The target is a bacterial DUF927 domain-containing protein.

Target sequence: MNKRSSDLPEKDHIVRYVKPTALREDGSADGSAFLLRLNHKDDAGLSVNWLEVFGHDKRHQLEEVRRLCRLKLSRAGRFVEMNIGTVTREIAKERDSVRIVHKPLEPKGGFEADPSHAEISGLPPGNSDEAMLIGDLIAQCIVSDHPTFNC

Starting binder sequence: MSYKEILYILQYLRRLLFYLRFRLRRGGISGAEERQIEEMIREVEEEIEELEAEAERMIEEAEQ

Co-folded model of the target and the binder:
């Protein structure tokens, strides 16, 4: 009777960069921010960053996430934060296979290692008929929203 | 069209797209209706792509 949970502590938090076109007009993240890209392989997951790997100071956590991020960040985008346990429980109501898995990035191509990298795995393909429902559930778990850059 | 209007329309079109896919998957419609829905899906996908590109251009212009 082994209940699967994420590999990361349920009390901890993740953030995800939300590109500008995945925001609503009021600036909040739309569920489309949480859809898997088309043509993902079976093991592909939705990239997120585990904050507590950098300690417990929110400012430092976000500075490290921004510094190590390999995405092209836009000032019009946002980082959204959610609790690992909450996201896992809410998604499990619709899709039991979903987990948050720690997948630290190795140094590559001039990029430093990123120990915060994790994935929400087990999500349906982004063009499937259930994907937007699940994306909307994830969006409802957002507890904080942060600017892409400090100033 | 303003940037905020584009975001509003994108939100609507994304939900419309998933609704159309749901109708197609559920079945219970004629072959003619099925072909009509498939064409609507293609049209909505194209419109989403165009609006995303337009929003991205507006952001790039603002950040220059």
């Amino acid at each position: 009777m082994n209940k699967r949970s994420s590999d990361l502590p349920e009390k901890d938090h993740i953030v995800r960069y939300v590109k500008p076109t995945a925001l609503r007009e009021d600036g909040s993240a739309d569920g489309s921010a949480f859809l898997l890209r088309l043509n993902h392989k079976d093991d592909a997951g939705l990239s997120v960053n585990w904050l507590e790997v950098f300690g417990h100071d929110k400012r430092h956590q976000l500075e490290e996430v921004r510094r190590l991020c390999r995405l092209k960040l836009s000032r019009a985008g946002r980082f959204v934060e959610m609790n690992i346990g909450t996201v896992t429980r809410e998604i499990a109501k619709e899709r039991d296979s979903v987990r948050i898995v720690h997948k630290p990035l190795e140094p590559k191509g001039g990029f430093e290692a990123d120990p915060s990298h994790a994935e929400i795995s087990g999500l349906p393909p982004g063009n499937s008929d259930e994907a937007m429902l699940i994306g909307d559930l994830i969006a409802q778990c957002i507890v904080s929203d942060h600017p892409t850059f400090n100033c | 069209m303003s940037y905020k209007e584009i975001l509003y329309i994108l939100q609507y079109l994304r939900r419309l797209l998933f609704y159309l896919r749901f109708r197609l998957r559920r079945g219970g419609i004629s072959g003619a209706e099925e072909r009509q829905i498939e064409e609507m899906i293609r049209e909505v996908e194209e419109e989403i792509e165009e609006l995303e590109a337009e929003a991205e251009r507006m952001i790039e212009e603002a950040e220059q």

All structures here are predictions, and every binding outcome is inferred from them rather than measured.

Trial 1 makes R14N+F22L in the binder, and predicted affinity falls sharply. In the parent sequence, R14 on helix 1 hydrogen-bonds to target S32 and the backbone of target T21, while binder F22 only grazes target D129. The variant has no reliable bound pose. Asparagine may be too short to replace the arginine's hydrogen bonds, though its effect cannot be separated from that of F22L.

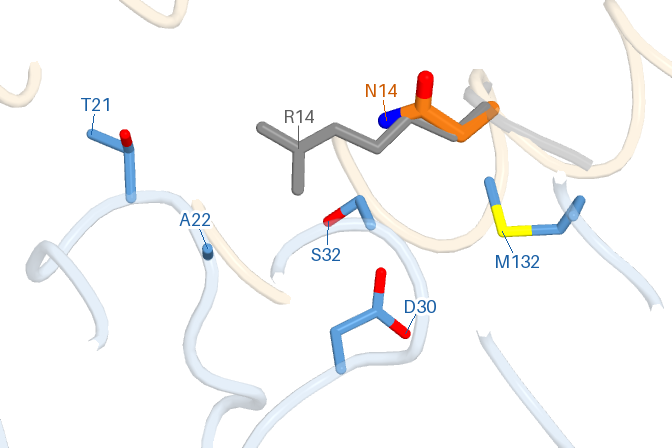
Binder R14N overlaid on the parent pose near target T21, D30 and S32, with the old side chain gray, the new one orange and target residues blue. Here and below, any dashes link polar atoms that lie close in one sampled model; the description keeps to bonds found in a majority of the models.

Trial 2, Y8N+R21N, also brings a large fall in predicted affinity. Both positions lie on binder helix 1, where Y8 rests against target E25 and R21 against target N127. The variant cannot be placed with confidence, so its contacts are unknown. Two small, neutral side chains plausibly lack the reach to meet these target loops.

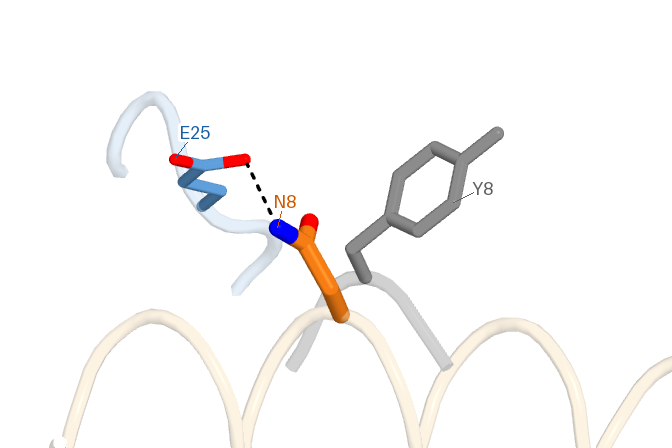
Binder Y8N beside target E25.

In trial 3, R25L+E52A, predicted affinity falls steeply. Binder R25 on helix 1 forms a salt bridge with target D129, whereas E52 on helix 2 hardly meets target T21. No dependable pose emerges for the variant. Leucine cannot pair with a carboxylate, which makes the salt bridge the likelier loss to matter.

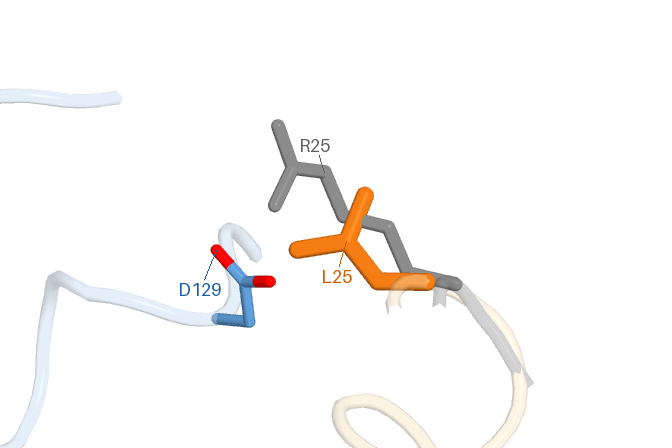
Binder R25L overlaid on the parent pose beside target D129.

Trial 4 introduces L7F+E56D, and predicted affinity falls far below the parent's. Binder L7 on helix 1 fits against target T21, R24 and E25, while E56 on helix 2 makes no lasting contact. The variant's placement is uncertain, but a rigid aromatic ring may fit this loop less well than leucine. The starting design remains the parent sequence.

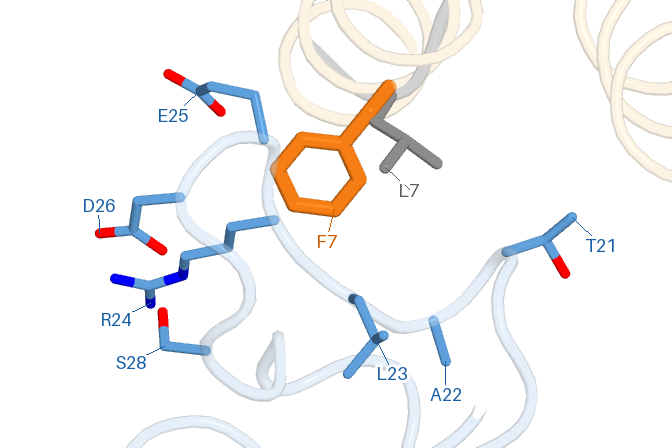
Binder L7F overlaid on the parent pose near target T21, R24 and E25.

With Y8R+F22Y in trial 5, predicted affinity rises sharply. Where binder Y8 simply lies against target E25, R8 forms a salt bridge with it. Farther along helix 1, Y22 settles against target D129, which F22 only brushed. Elsewhere, binder Y3 gains a hydrogen bond to the backbone of target P20, and binder E52 closes in on target T21. Binder R14 loses its hydrogen bond to target S32, and binder R15 loses both its salt bridge with target D30 and an unfavorable approach to the like-charged target R24.

A positive charge and a more polar ring both seem suited to their acidic neighbors, but neither substitution can be credited alone. Both are carried forward in the new parent sequence.

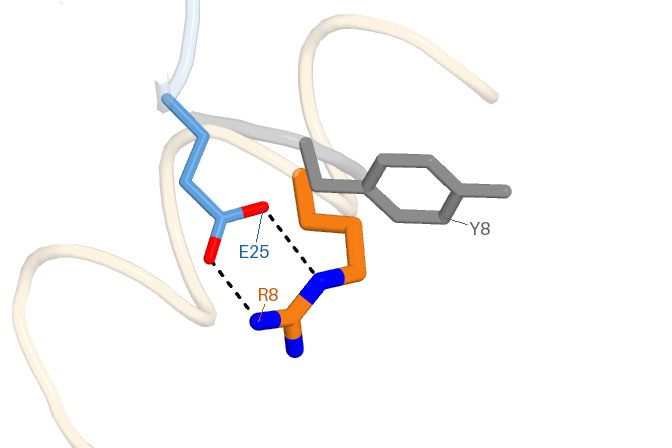
Binder Y8R beside target E25.

Trial 6 tests E52N+E63P, and predicted affinity falls heavily. On binder helix 2, E52 contacts target T21, and E63 hydrogen-bonds to target S74 and the backbone of target R75. The variant yields no trustworthy pose. Proline's side chain cannot accept those hydrogen bonds and may also distort the end of the helix.

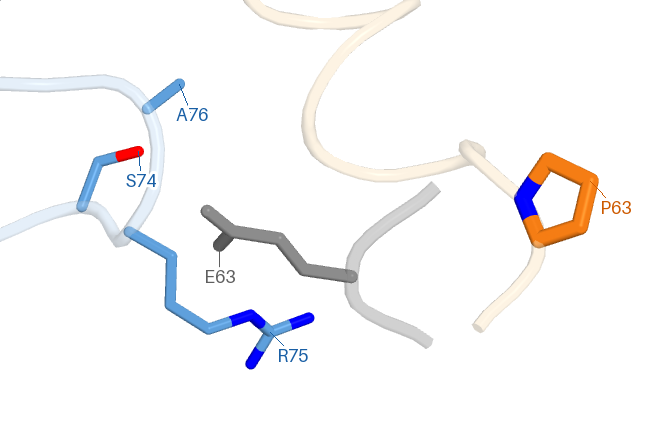
Binder E63P overlaid on the parent pose near target S74, R75 and A76.

Trial 7, E56R+E63L, gives another steep fall in predicted affinity. Binder E56 has only marginal contact with target T21 in the parent, while E63 holds the target loop at S74 and R75. The new contacts cannot be read reliably. Leucine suits a helix but has no side-chain acceptor, so lost hydrogen bonds could explain both this result and the previous one. The charge reversal at binder position 56 may also contribute.

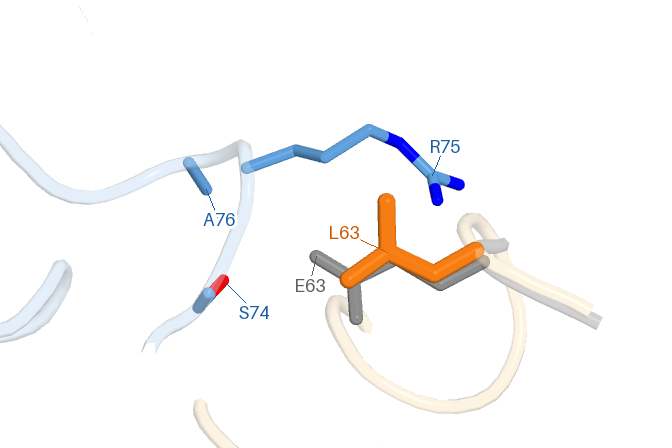
Binder E63L overlaid on the parent pose near target S74, R75 and A76.

For L7F+E63R in trial 8, predicted affinity falls by a wide margin. The parent's L7 lies against target T21 and E25, and its E63 hydrogen-bonds to target S74 and R75. No convincing complex is predicted for the variant. Arginine replaces an acceptor with a positively charged donor near target R75, probably a poor match. L7F has now appeared in two large falls, though never alone.

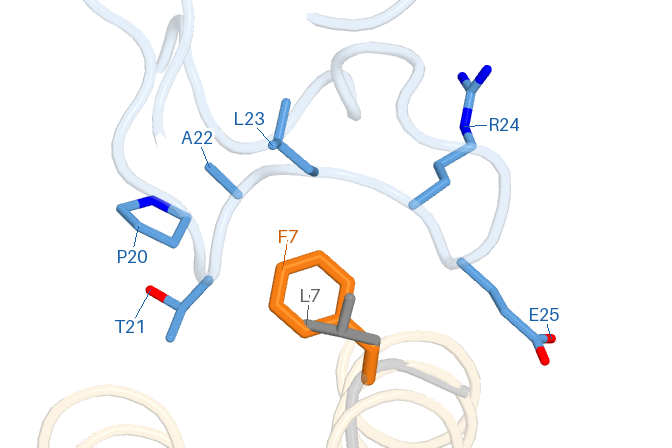
Binder L7F overlaid on the parent pose along target residues P20 to E25.

Trial 9 combines L7E+E52R, and predicted affinity falls sharply. Both binder positions contact target T21 in the parent, and L7 also meets target E25. With the variant's pose unresolved, the explanation is tentative: glutamate removes a hydrophobic contact and brings a negative charge near target E25, while arginine adds bulk and reverses a charge beside the same loop.

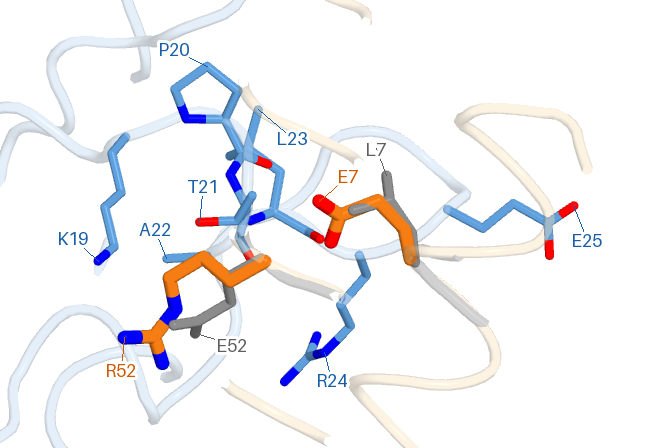
Binder L7E+E52R overlaid on the parent pose along target residues K19 to E25.

Trial 10 makes R21K+I59V, and predicted affinity falls, though less steeply. Binder K21 keeps the hydrogen bond to the backbone of target N127 but loses the arginine's packing against target N127, D129 and M132. On helix 2, V59 touches target P20 and A76, as I59 does. Binder L7 gains contact with target R24 and binder R14 recovers its bond to target S32, but binder R15 again nears the positive target R24, and binder E52 slips away from target T21. Arginine's broad, flat guanidinium group may supply packing that lysine's charge alone cannot replace, although the smaller valine could share the cost.

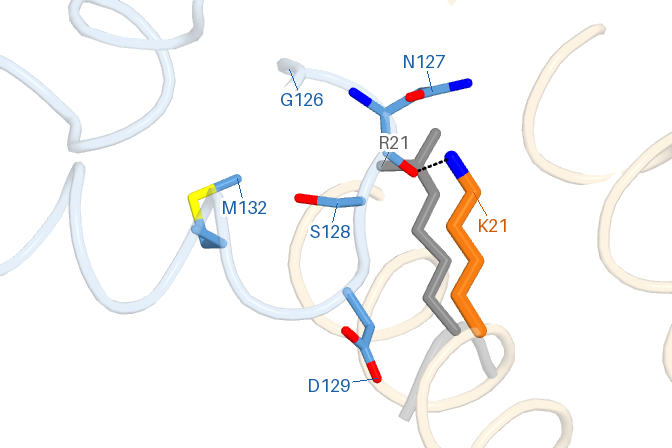
Binder R21K near target N127, S128, D129 and M132.

In trial 11, Y22R+E63D produces a large fall in predicted affinity. Binder R22 still lies against target D129, but D63 makes no stable contact, giving up the hydrogen bonds to target S74 and R75. Binder Y3 and R21 also lose their bonds to the target backbone. Binder R14 regains its bond to target S32, and binder R15 pairs with target D30 while approaching the like charge of target R24. Aspartate has glutamate's charge but is one methylene shorter, which suggests that reach matters at binder position 63, with Y22R a possible second cause.

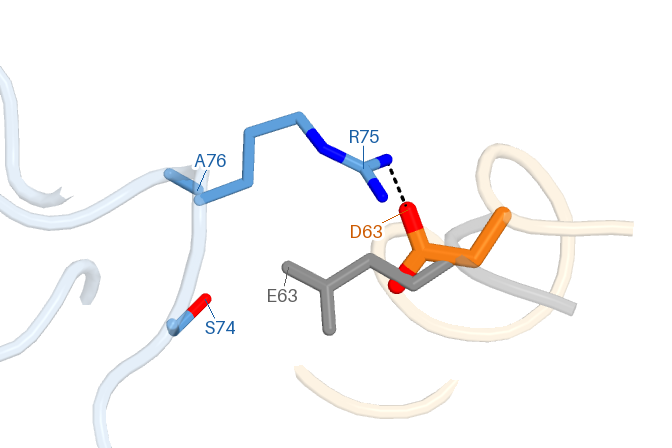
Binder D63 in place of E63 (E63D) near target S74, R75 and A76.

Trial 12 tries F18K+I59V, and predicted affinity falls markedly. Binder F18 on helix 1 covers target D129 and M132. K18 keeps the M132 contact and forms a salt bridge with target D136, but leaves D129. Binder V59 still meets target P20 and A76, while binder L7 loses contact with target T21. The new salt bridge apparently does not repay what is lost, perhaps because an aromatic ring covers methionine better than a flexible, charged chain.

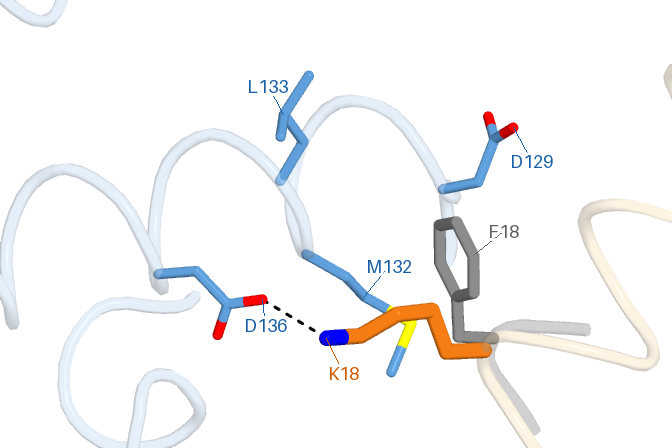
Binder F18K near target D129, M132, L133 and D136.

With L7M+E60P in trial 13, predicted affinity falls steeply. In the parent, binder L7 sits against target T21 and E25, and binder E60 only skims target K72. The variant finds no well-defined pose. Methionine keeps position 7 hydrophobic while altering its shape. Proline lacks a backbone NH and could disrupt helix 2 between the contacting residues I59 and E63.

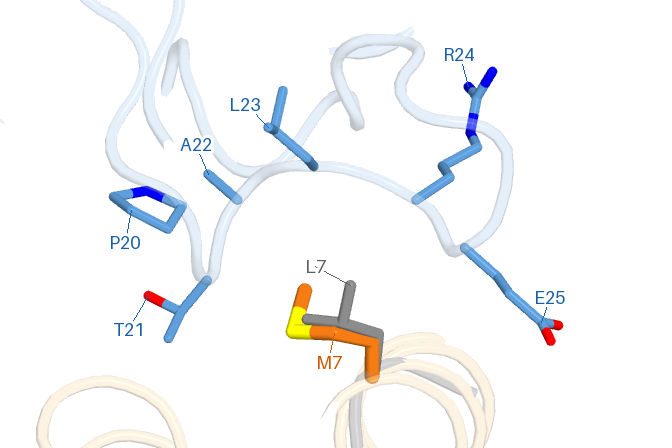
Binder L7M overlaid on the parent pose along target residues P20 to E25.

Trial 14, F18D+E63W, likewise leads to a large fall in predicted affinity. It removes the binder ring that covers target D129 and M132, along with the carboxylate that bonds to target S74 and R75. The resulting pose is too uncertain to interpret. Aspartate may be repelled by target D129, and bulky tryptophan cannot accept hydrogen bonds as glutamate does. The parent sequence is still the one from trial 5.

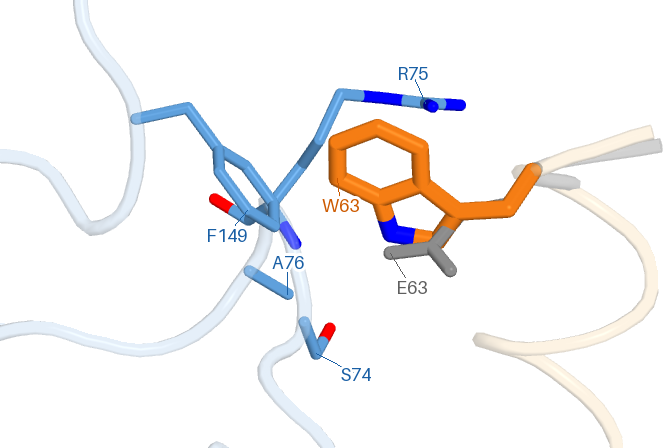
Binder E63W overlaid on the parent pose near target S74, R75, A76 and F149.

Trial 15 introduces Y3F+A55G, and predicted affinity rises. On binder helix 1, the hydrogen bond from Y3 to the backbone of target P20 gives way to F3 packing against target P20 and T21. On helix 2, G55 has as little contact with target T21 as A55 had. Binder L7 now also reaches target L23 and R24, and binder E60 forms a salt bridge with target K72, while binder E52 loses its contact with target T21.

Removing a hydroxyl and a methyl group may let the helices settle more closely around this loop, despite glycine's usual cost to helix stability. The separate contributions are unknown, and both substitutions join the parent sequence.

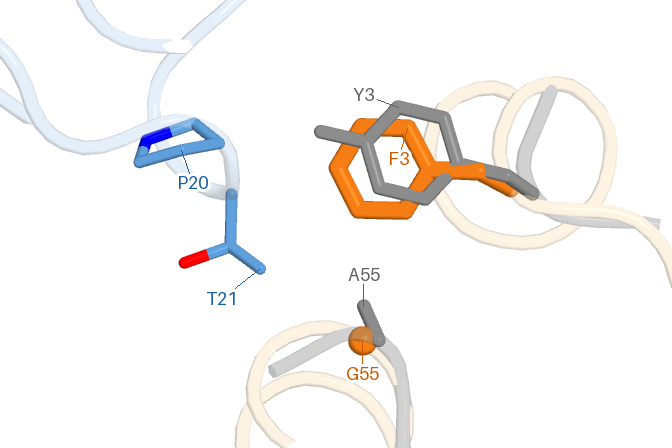
Binder Y3F+A55G near target P20 and T21.

Trial 16 makes E56D+I59V, and predicted affinity is essentially unchanged. In the current parent, binder E56 forms a salt bridge with target K19, whereas the shorter D56 hydrogen-bonds to target T21. Binder V59 keeps the contact with target P20 but no longer reaches target A76. The new hydrogen bond may roughly offset the losses. The parent sequence is retained.

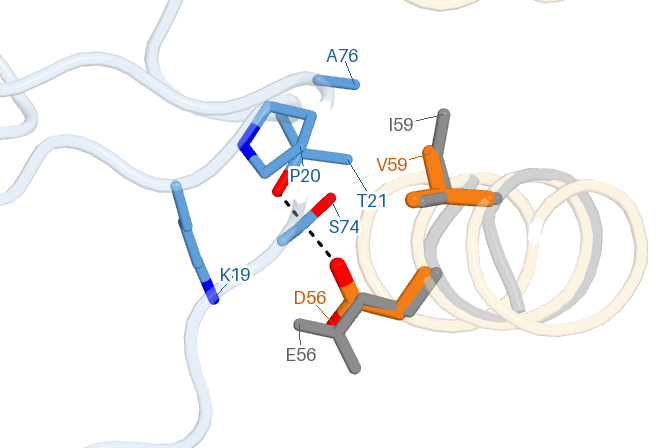
Binder E56D+I59V near target K19, P20, T21 and A76.

The best design overall comes from trial 15 and carries Y3F+Y8R+F22Y+A55G. Its predicted affinity is far above that of the starting design, and its interface is modelled with confidence.

Final binder sequence: MSFKEILRILQYLRRLLFYLRYRLRRGGISGAEERQIEEMIREVEEEIEELEAEGERMIEEAEQ

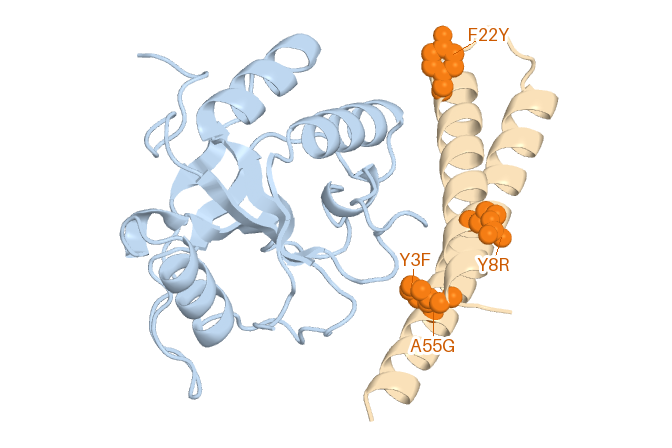
The whole final complex, with the target pale blue, the binder pale orange and the side chains that differ from the start as orange spheres.

The predictions favor a binder whose first helix combines hydrophobic packing with long, positively charged side chains. Against the target loop from P20 to E25, they favor phenylalanine at binder position 3, leucine at 7 and an arginine at 8 that pairs with target E25. Binder R14 links the backbone of target T21 with target D30. The target patch from N127 to L133 is served by aromatic rings at binder positions 18 and 22, an arginine at 21 that both packs and hydrogen-bonds, and an arginine at 25 that pairs with target D129.

On the second helix, the predictions favor glutamate at binder position 63, long enough to reach target S74 and the backbone of R75. A branched hydrophobic residue at 59 covers target P20 and A76, glutamates at 56 and 60 pair with target K19 and K72, and glycine is accommodated at 55.

They disfavor shortening the contacting arginines, putting a charge at binder position 7 or 18, swapping L7 for a ring, replacing E63, and placing proline in helix 2. Because every trial changes two residues, each preference for a single position remains an inference.